# Side-chain replacements in a nanobody directed at a DNA methyltransferase repair protein

The target is a methylated-DNA-(protein)-cysteine S-methyltransferase, DNA binding, from Luminiphilus syltensis; the sequence used may represent a single domain.

Target sequence: MSTLLDPTRVHTVVARIPEGRVASYGQIAELAGYPRRARWIGKVLSAIPSDSALPWHRVIASSGQITCPRAQDAAQRLKAEGVSVSKRRVSLTRYRWQP

The binder is a nanobody (VHH) of 121 residues.

Starting binder sequence: QVQLVESGGGLVQAGGSLRLSCTASGYSFTVGTMAWYRQAPGKERELVAAISRSGSTYYADSVKGRFTISRDNTKNTVSLQMDSLKPEDTAVYYCNAYVRFRGSGVSGSFWGQGTQVTVSS

Backbone model:
């Protein structure tokens, strides 16, 4: 059976990120079973509607930068959760999700 | 299913006050951060204030000192006391809540339908 890229596996992992925590695209890729597919994770998350219950805003670049097209919305959501955001950057040292 | 119900909007003169309230109802969840957003005609929705379950607060710079967010964890209610209102505060105000469902541990974000606040000069 060939392995297919399944966005619902990505959604399931992202739904587990607690408020006030963030994960990198690479971390989500590994947890979803698609190691080294971080670019594809970005495509999956960008397709999620802005008003979705899924916490797409908690996924950021490994540099700590908020790089998604909805970066201002994502930054506001993270600030509401008590995450310090400066110039669209979040400290992964301080806020990384450790499941 | 989680349902958020806002109340307390209305028409008020500049310098006046309003108190918004929002209750999260449903079954088998705990409520985390609750927030108020607002959206004026032709503008993007913006975060106004937020409060964590433990009571830590955030305020947008435009409302600091005038608005106070509070919550009642026993009723899952968030309130926004809005004092010294300005015409620029005119918007639809939306309640937002993050929840965690018992059993699954899955989190989700839910929105109310909004309540209109109009501040006349």

The site combines helical target residues (A15, R16, H57, R58, Q72, D73, Q76, R77 and K79 to E81) with loop residues (I17 to E19, D51 to A53 and P55). Initially, binder CDR3 lies against target A15, I17, A53, H57, R58 and E81. CDR1 reaches E19, while CDR2 and the framework meet the stretch from Q76 to A80.

All structures and binding effects here are computational predictions, with no experimental measurement behind them. Each step is compared with the parent, the best design up to that point. Replacements are always in the binder, which is numbered sequentially rather than by an antibody scheme.

## Step 1. G to N at position 32

The predicted call for G to N at position 32 is that binding is sharply down. In the parent, this CDR1 glycine only grazes target E19, and the variant has no reliably placed complex. A side chain here may crowd the target or alter the backbone next to binder T33, which hydrogen bonds to E19. Glycine stays.

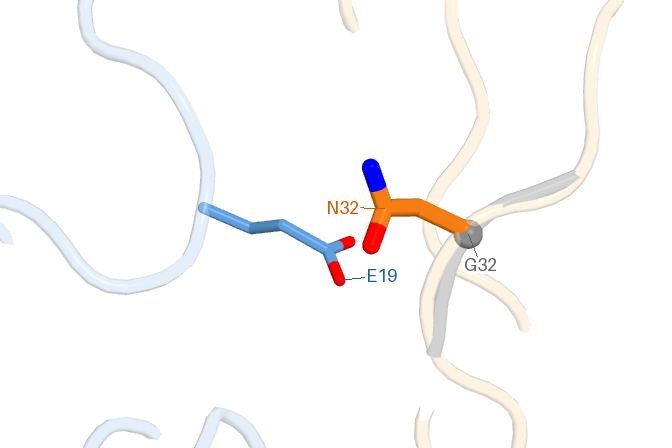
G to N at position 32, overlaid on the parent pose near target E19, with the old side chain gray, the new one orange and target residues blue. The close-ups each come from a single predicted structure, whose polar contacts are dashed; the description keeps to bonds found in a majority of the models.

## Step 2. Y to S at position 58

The variant with Y to S at position 58 shows a large predicted loss of affinity. Binder Y58, in CDR2, rests against target K79, and with serine no dependable pose is found. An aromatic ring can cover the aliphatic stem of a lysine, which serine is probably too short to do. The parent is retained.

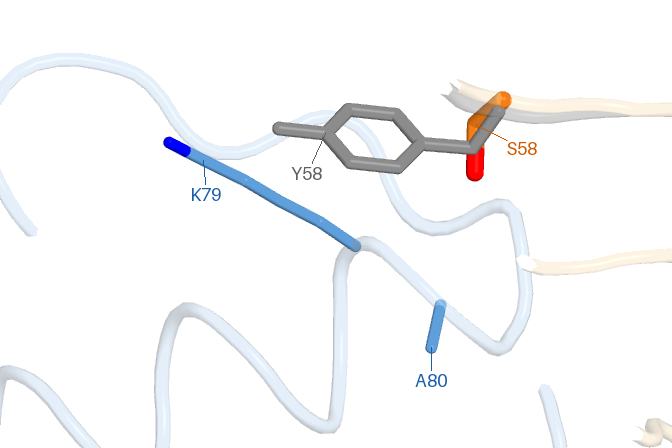
Y to S at position 58, overlaid on the parent pose beside target K79 and A80.

## Step 3. S to L at position 109

Replacing S with L at position 109 may render the binder far less potent than the parent, according to the prediction. The backbone of this CDR3 serine hydrogen bonds to the backbone of target A53. Leucine could in principle make the same bond, yet its complex cannot be placed with confidence, suggesting that the bulk obstructs close approach. Serine is kept.

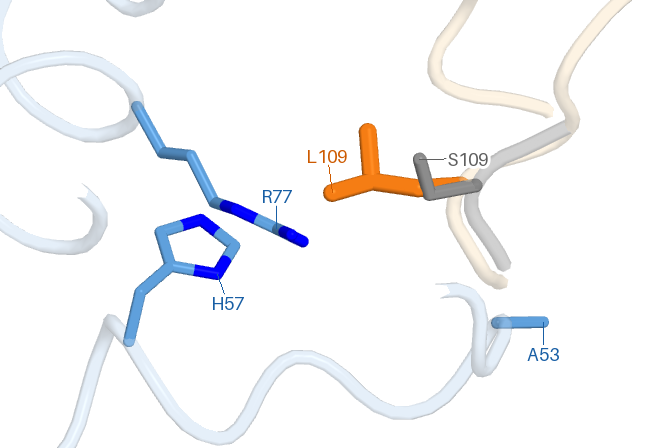
S to L at position 109, with target A53, H57 and R77.

## Step 4. S to L at position 107

The bottom line on S to L at position 107 is much poorer predicted binding. Binder S107, in CDR3, pairs backbone to backbone with target A15, and its hydroxyl bonds to the main chain of A15 and I17. The variant yields no credible pose, plausibly because leucine leaves those polar groups without a side-chain partner. The replacement is dropped.

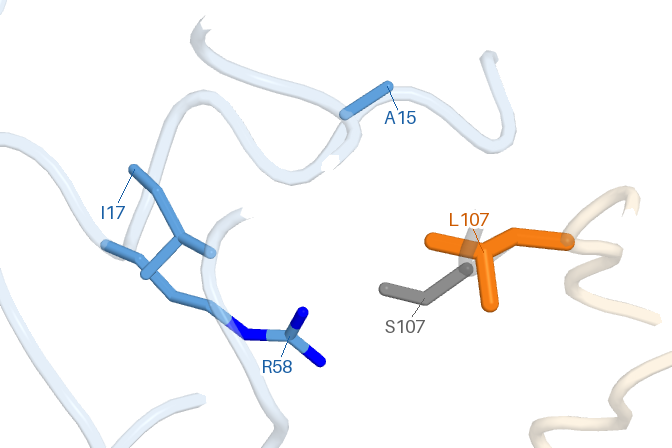
S to L at position 107, with target A15, I17 and R58.

## Step 5. Y to R at position 98 and V to E at position 106

When Y to R at position 98 and V to E at position 106 are applied together, contact with the target is expected to weaken greatly. In the parent's CDR3, Y98 lies against target H57, R58 and E81, and V106 against A15. The variant's placement is uncertain. Arginine may be repelled by R58, and glutamate may suit the nonpolar A15 poorly, but the effects cannot be separated. Neither is kept.

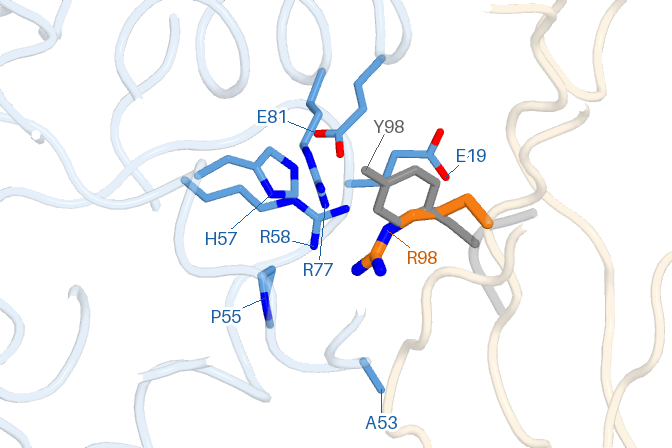
Y to R at position 98, with target E19, A53, P55, H57, R58, R77 and E81.

## Step 6. V to I at position 106

In the presence of V to I at position 106, predicted binding appears essentially unaffected. Isoleucine sits against target A15 as valine does, so the extra carbon seems tolerated without adding anything. Elsewhere, binder Y98 loses its contact with target R58 at no evident cost. The parent stands.

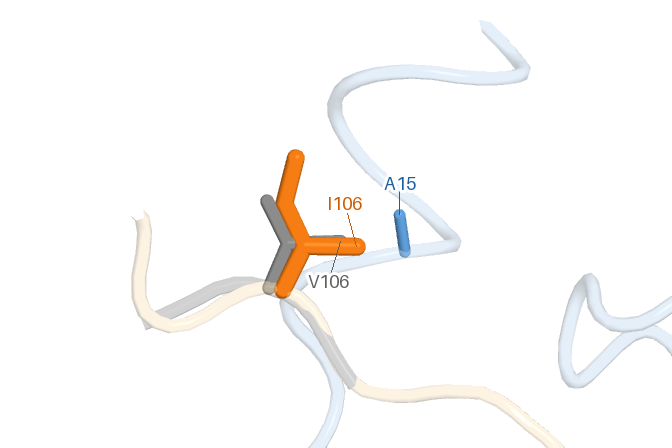
V to I at position 106, beside target A15.

## Step 7. Y to L at position 98

For Y to L at position 98, the computed call is that binding is far down. Tyrosine contacts target H57, R58 and E81, whereas leucine gives no trustworthy complex. These neighbors are polar or charged, and a purely aliphatic side chain probably serves them less well than a ring with a hydroxyl. Tyrosine remains in the parent.

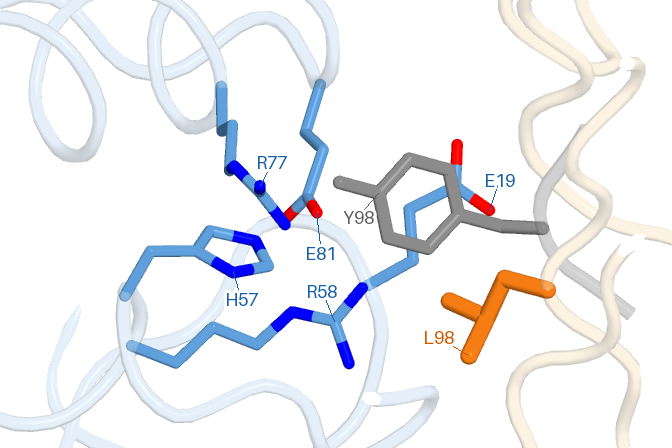
Y to L at position 98, with target E19, H57, R58, R77 and E81.

## Step 8. S to T at position 104

The variant with S to T at position 104 shows a predicted gain in affinity. Neither residue makes a lasting contact with the target. Elsewhere, binder F110 comes to rest on target A53, and binder Y98 loses its contact with target R58. The β-branched threonine may bias the shape of CDR3, although the contacts do not establish a cause. This variant becomes the parent.

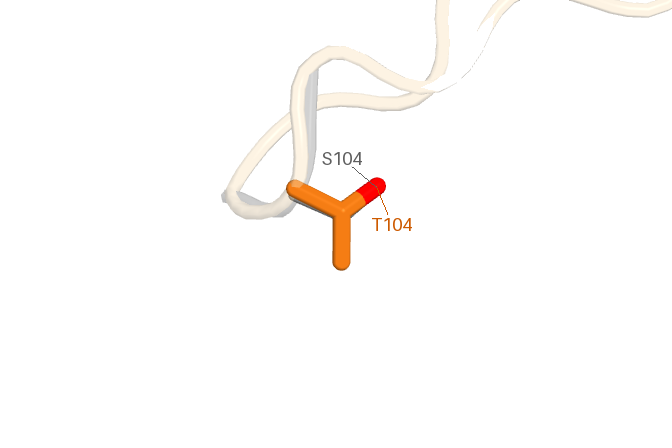
S to T at position 104, with no target residue close enough to be drawn.

## Step 9. Y to E at position 98

Replacing Y with E at position 98 may render the binder much more potent than the parent, as modelled. In this parent, tyrosine lies against target E19 and E81. Glutamate instead forms a salt bridge with target R58, which apparently outweighs having the like-charged E81 nearby.

The interface also grows elsewhere: binder T33 meets target A80, R45 gains a backbone hydrogen bond to Q76, and W111 settles against R77. Both charge pairing and better seating may therefore contribute. E98 is carried forward alongside T104.

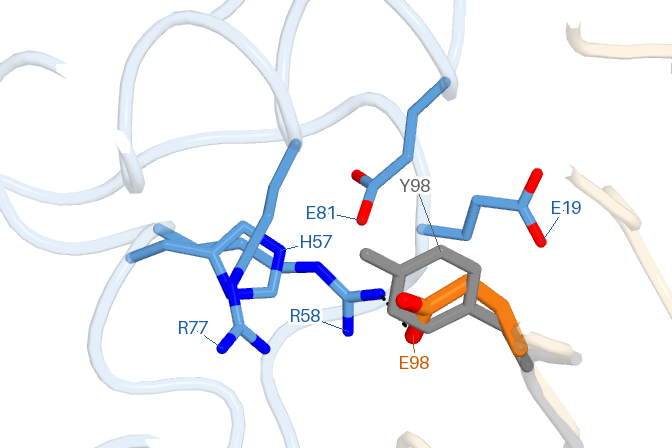
Y to E at position 98, with target E19, H57, R58, R77 and E81.

## Step 10. R to L at position 102 and S to N at position 107

The bottom line on R to L at position 102 with S to N at position 107 is improved predicted binding. CDR3 position 102 has no persistent target contact before or after. At position 107, the backbone pairing with target A15 survives. The parent's serine side chain bonds to the main chain of I17 alone, while the asparagine amide reaches that of A15, R16 and I17.

Together with step 4, this suggests that the position accepts a larger residue if it can hydrogen bond. Neither replacement is tested alone, however, so the gain belongs to the pair. Both enter the parent.

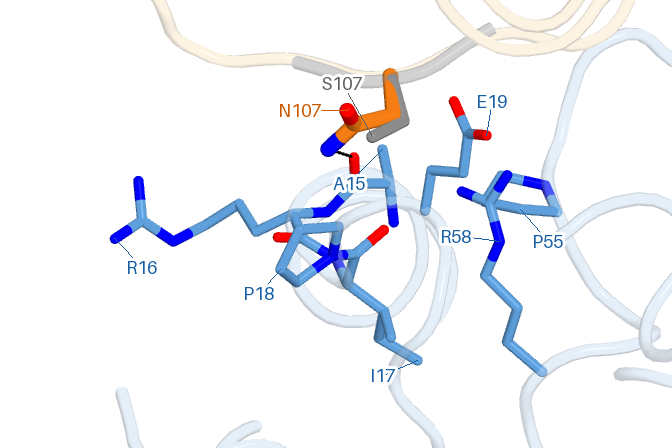
S to N at position 107, with target A15, R16, I17, P18, E19, P55 and R58.

## Step 11. G to S at position 103 and S to G at position 109

When G to S at position 103 and S to G at position 109 are applied, contact with the target is predicted to weaken. CDR3 position 103 makes no stable contact in either form, and G109 preserves the backbone bond to target A53. Binder W111, however, loses its packing against target R77. This step alone cannot assign the loss to either replacement, and both are discarded.

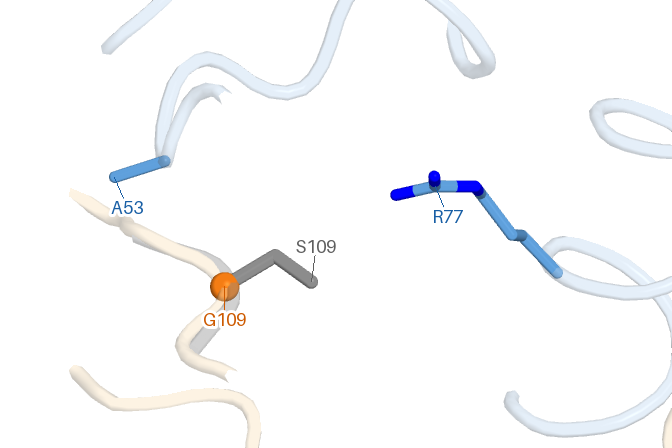
S to G at position 109, with target A53 and R77.

## Step 12. F to G at position 110

In the presence of F to G at position 110, modelled binding appears greatly diminished. The CDR3 phenylalanine covers target A53, and glycine keeps no consistent contact. The pose shifts, and binder N107 loses its hydrogen bond to the main chain of target I17. The ring thus seems to help position the wider loop, and it is retained.

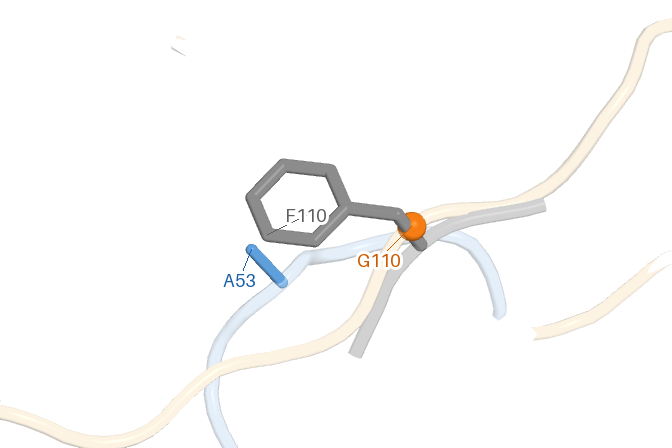
F to G at position 110, beside target A53.

## Step 13. S to G at position 109

For S to G at position 109 alone, the predicted call is that binding is steeply down. As in step 11, the backbone bond to target A53 persists while binder W111 parts from target R77, so this replacement suffices for that change. The contacts do not explain why the earlier pair fares less badly.

Glycine may make the end of CDR3 too flexible, whereas leucine in step 3 may be too bulky. Serine stays.

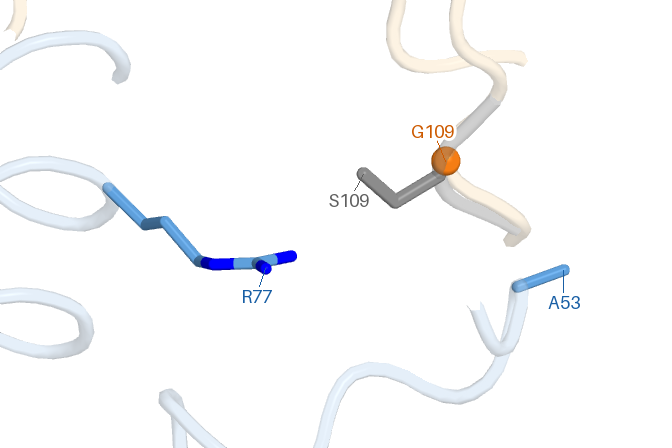
S to G at position 109 as a lone replacement, with target A53 and R77.

## Step 14. T to I at position 33 and A to W at position 50

The variant with T to I at position 33 and A to W at position 50 shows a large predicted loss of affinity. Binder T33 bonds to target E19 through both backbone and side chain, and it shares contact with target A80 with binder A50 in CDR2. No convincing pose emerges for the variant. Isoleucine lacks the hydroxyl, and tryptophan may overfill the space at A80; either or both could be responsible. The parent is unchanged.

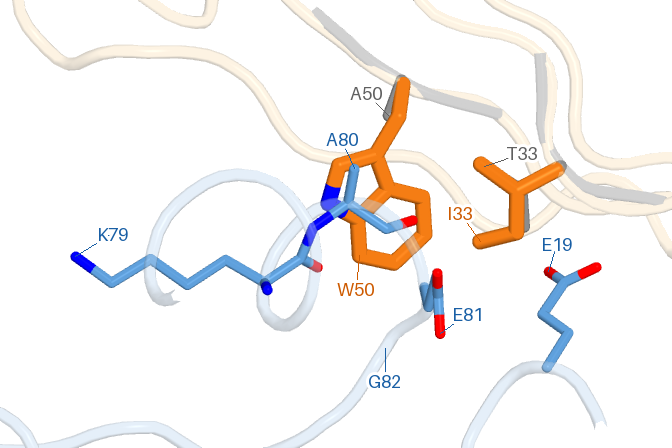
T to I at position 33 and A to W at position 50, overlaid on the parent pose with target E19, K79, A80, E81 and G82.

## Step 15. G to N at position 108

By prediction, replacing G with N at position 108 may render the binder less potent than the parent. This CDR3 glycine just brushes target A53, while asparagine packs against it, so added contact does not explain the outcome. Glycine may permit a favorable backbone shape between the hydrogen-bonding residues 107 and 109. It is kept.

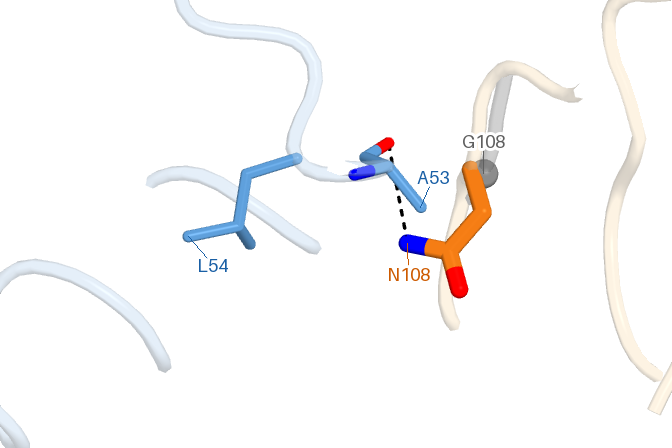
G to N at position 108, with target A53 and L54.

## Step 16. E to R at position 98 and G to A at position 105

The bottom line on E to R at position 98 with G to A at position 105 is much poorer predicted binding. In the parent, E98 pairs with target R58, and G105 in CDR3 lightly touches target A15 and R16. The variant cannot be reliably positioned. Reversing the charge would turn the salt bridge into a repulsion, consistent with step 5, but arginine is never tested alone and alanine may also contribute. Neither is adopted.

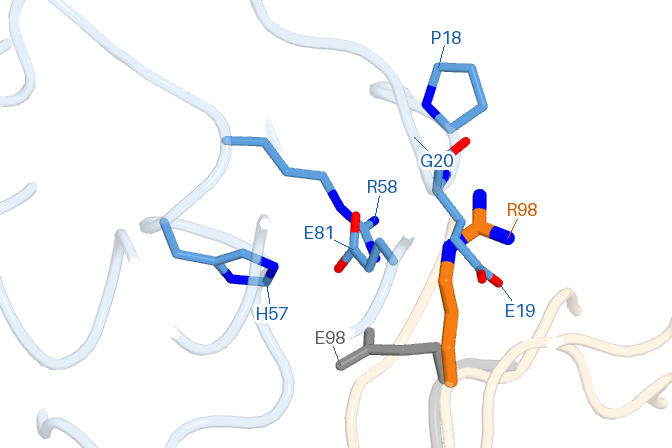
E to R at position 98, overlaid on the parent pose with target P18, E19, G20, H57, R58 and E81.

## Best design and the preferences of the target

The best design is the step 10 variant, carrying Y to E at position 98, R to L at 102, S to T at 104 and S to N at 107. Its interface is modelled with confidence, and it is predicted to bind far better than the starting nanobody.

Final binder sequence: QVQLVESGGGLVQAGGSLRLSCTASGYSFTVGTMAWYRQAPGKERELVAAISRSGSTYYADSVKGRFTISRDNTKNTVSLQMDSLKPEDTAVYYCNAEVRFLGTGVNGSFWGQGTQVTVSS

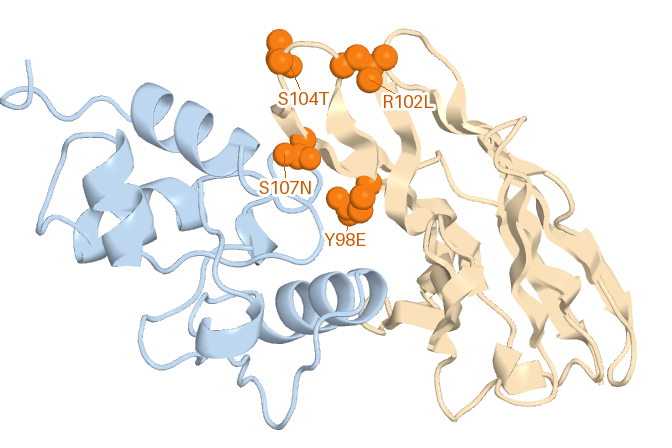
The whole final complex, with the target pale blue, the binder pale orange and side chains that differ from the start shown as orange spheres.

In CDR3, the predictions favor glutamate at position 98 to pair with target R58, and a hydrogen-bonding side chain at 107 facing the main chain of A15 to I17. They favor serine at 109 and phenylalanine at 110, both against target A53. Valine and isoleucine serve about equally at 106. T104 helps without direct contact, while the separate contribution of L102 is unknown.

Outside CDR3, the favored design keeps binder T33 bonded to target E19, a small A50 against A80, and the tyrosine at 58 that initially covers K79. The framework also carries part of the interface, although it is not varied here. Binder L47 lies on target Q76 and A80, W111 lies on R77, and R45 bonds to Q76 and forms a salt bridge with D73 despite the nearby positive R77.

The predictions argue against leucine at positions 98, 107 and 109, serine at 58, glycine at 109 or 110, and asparagine in place of glycine at 32 or 108. On the weaker evidence of paired replacements, they also disfavor arginine at 98 and the combination of isoleucine at 33 with tryptophan at 50.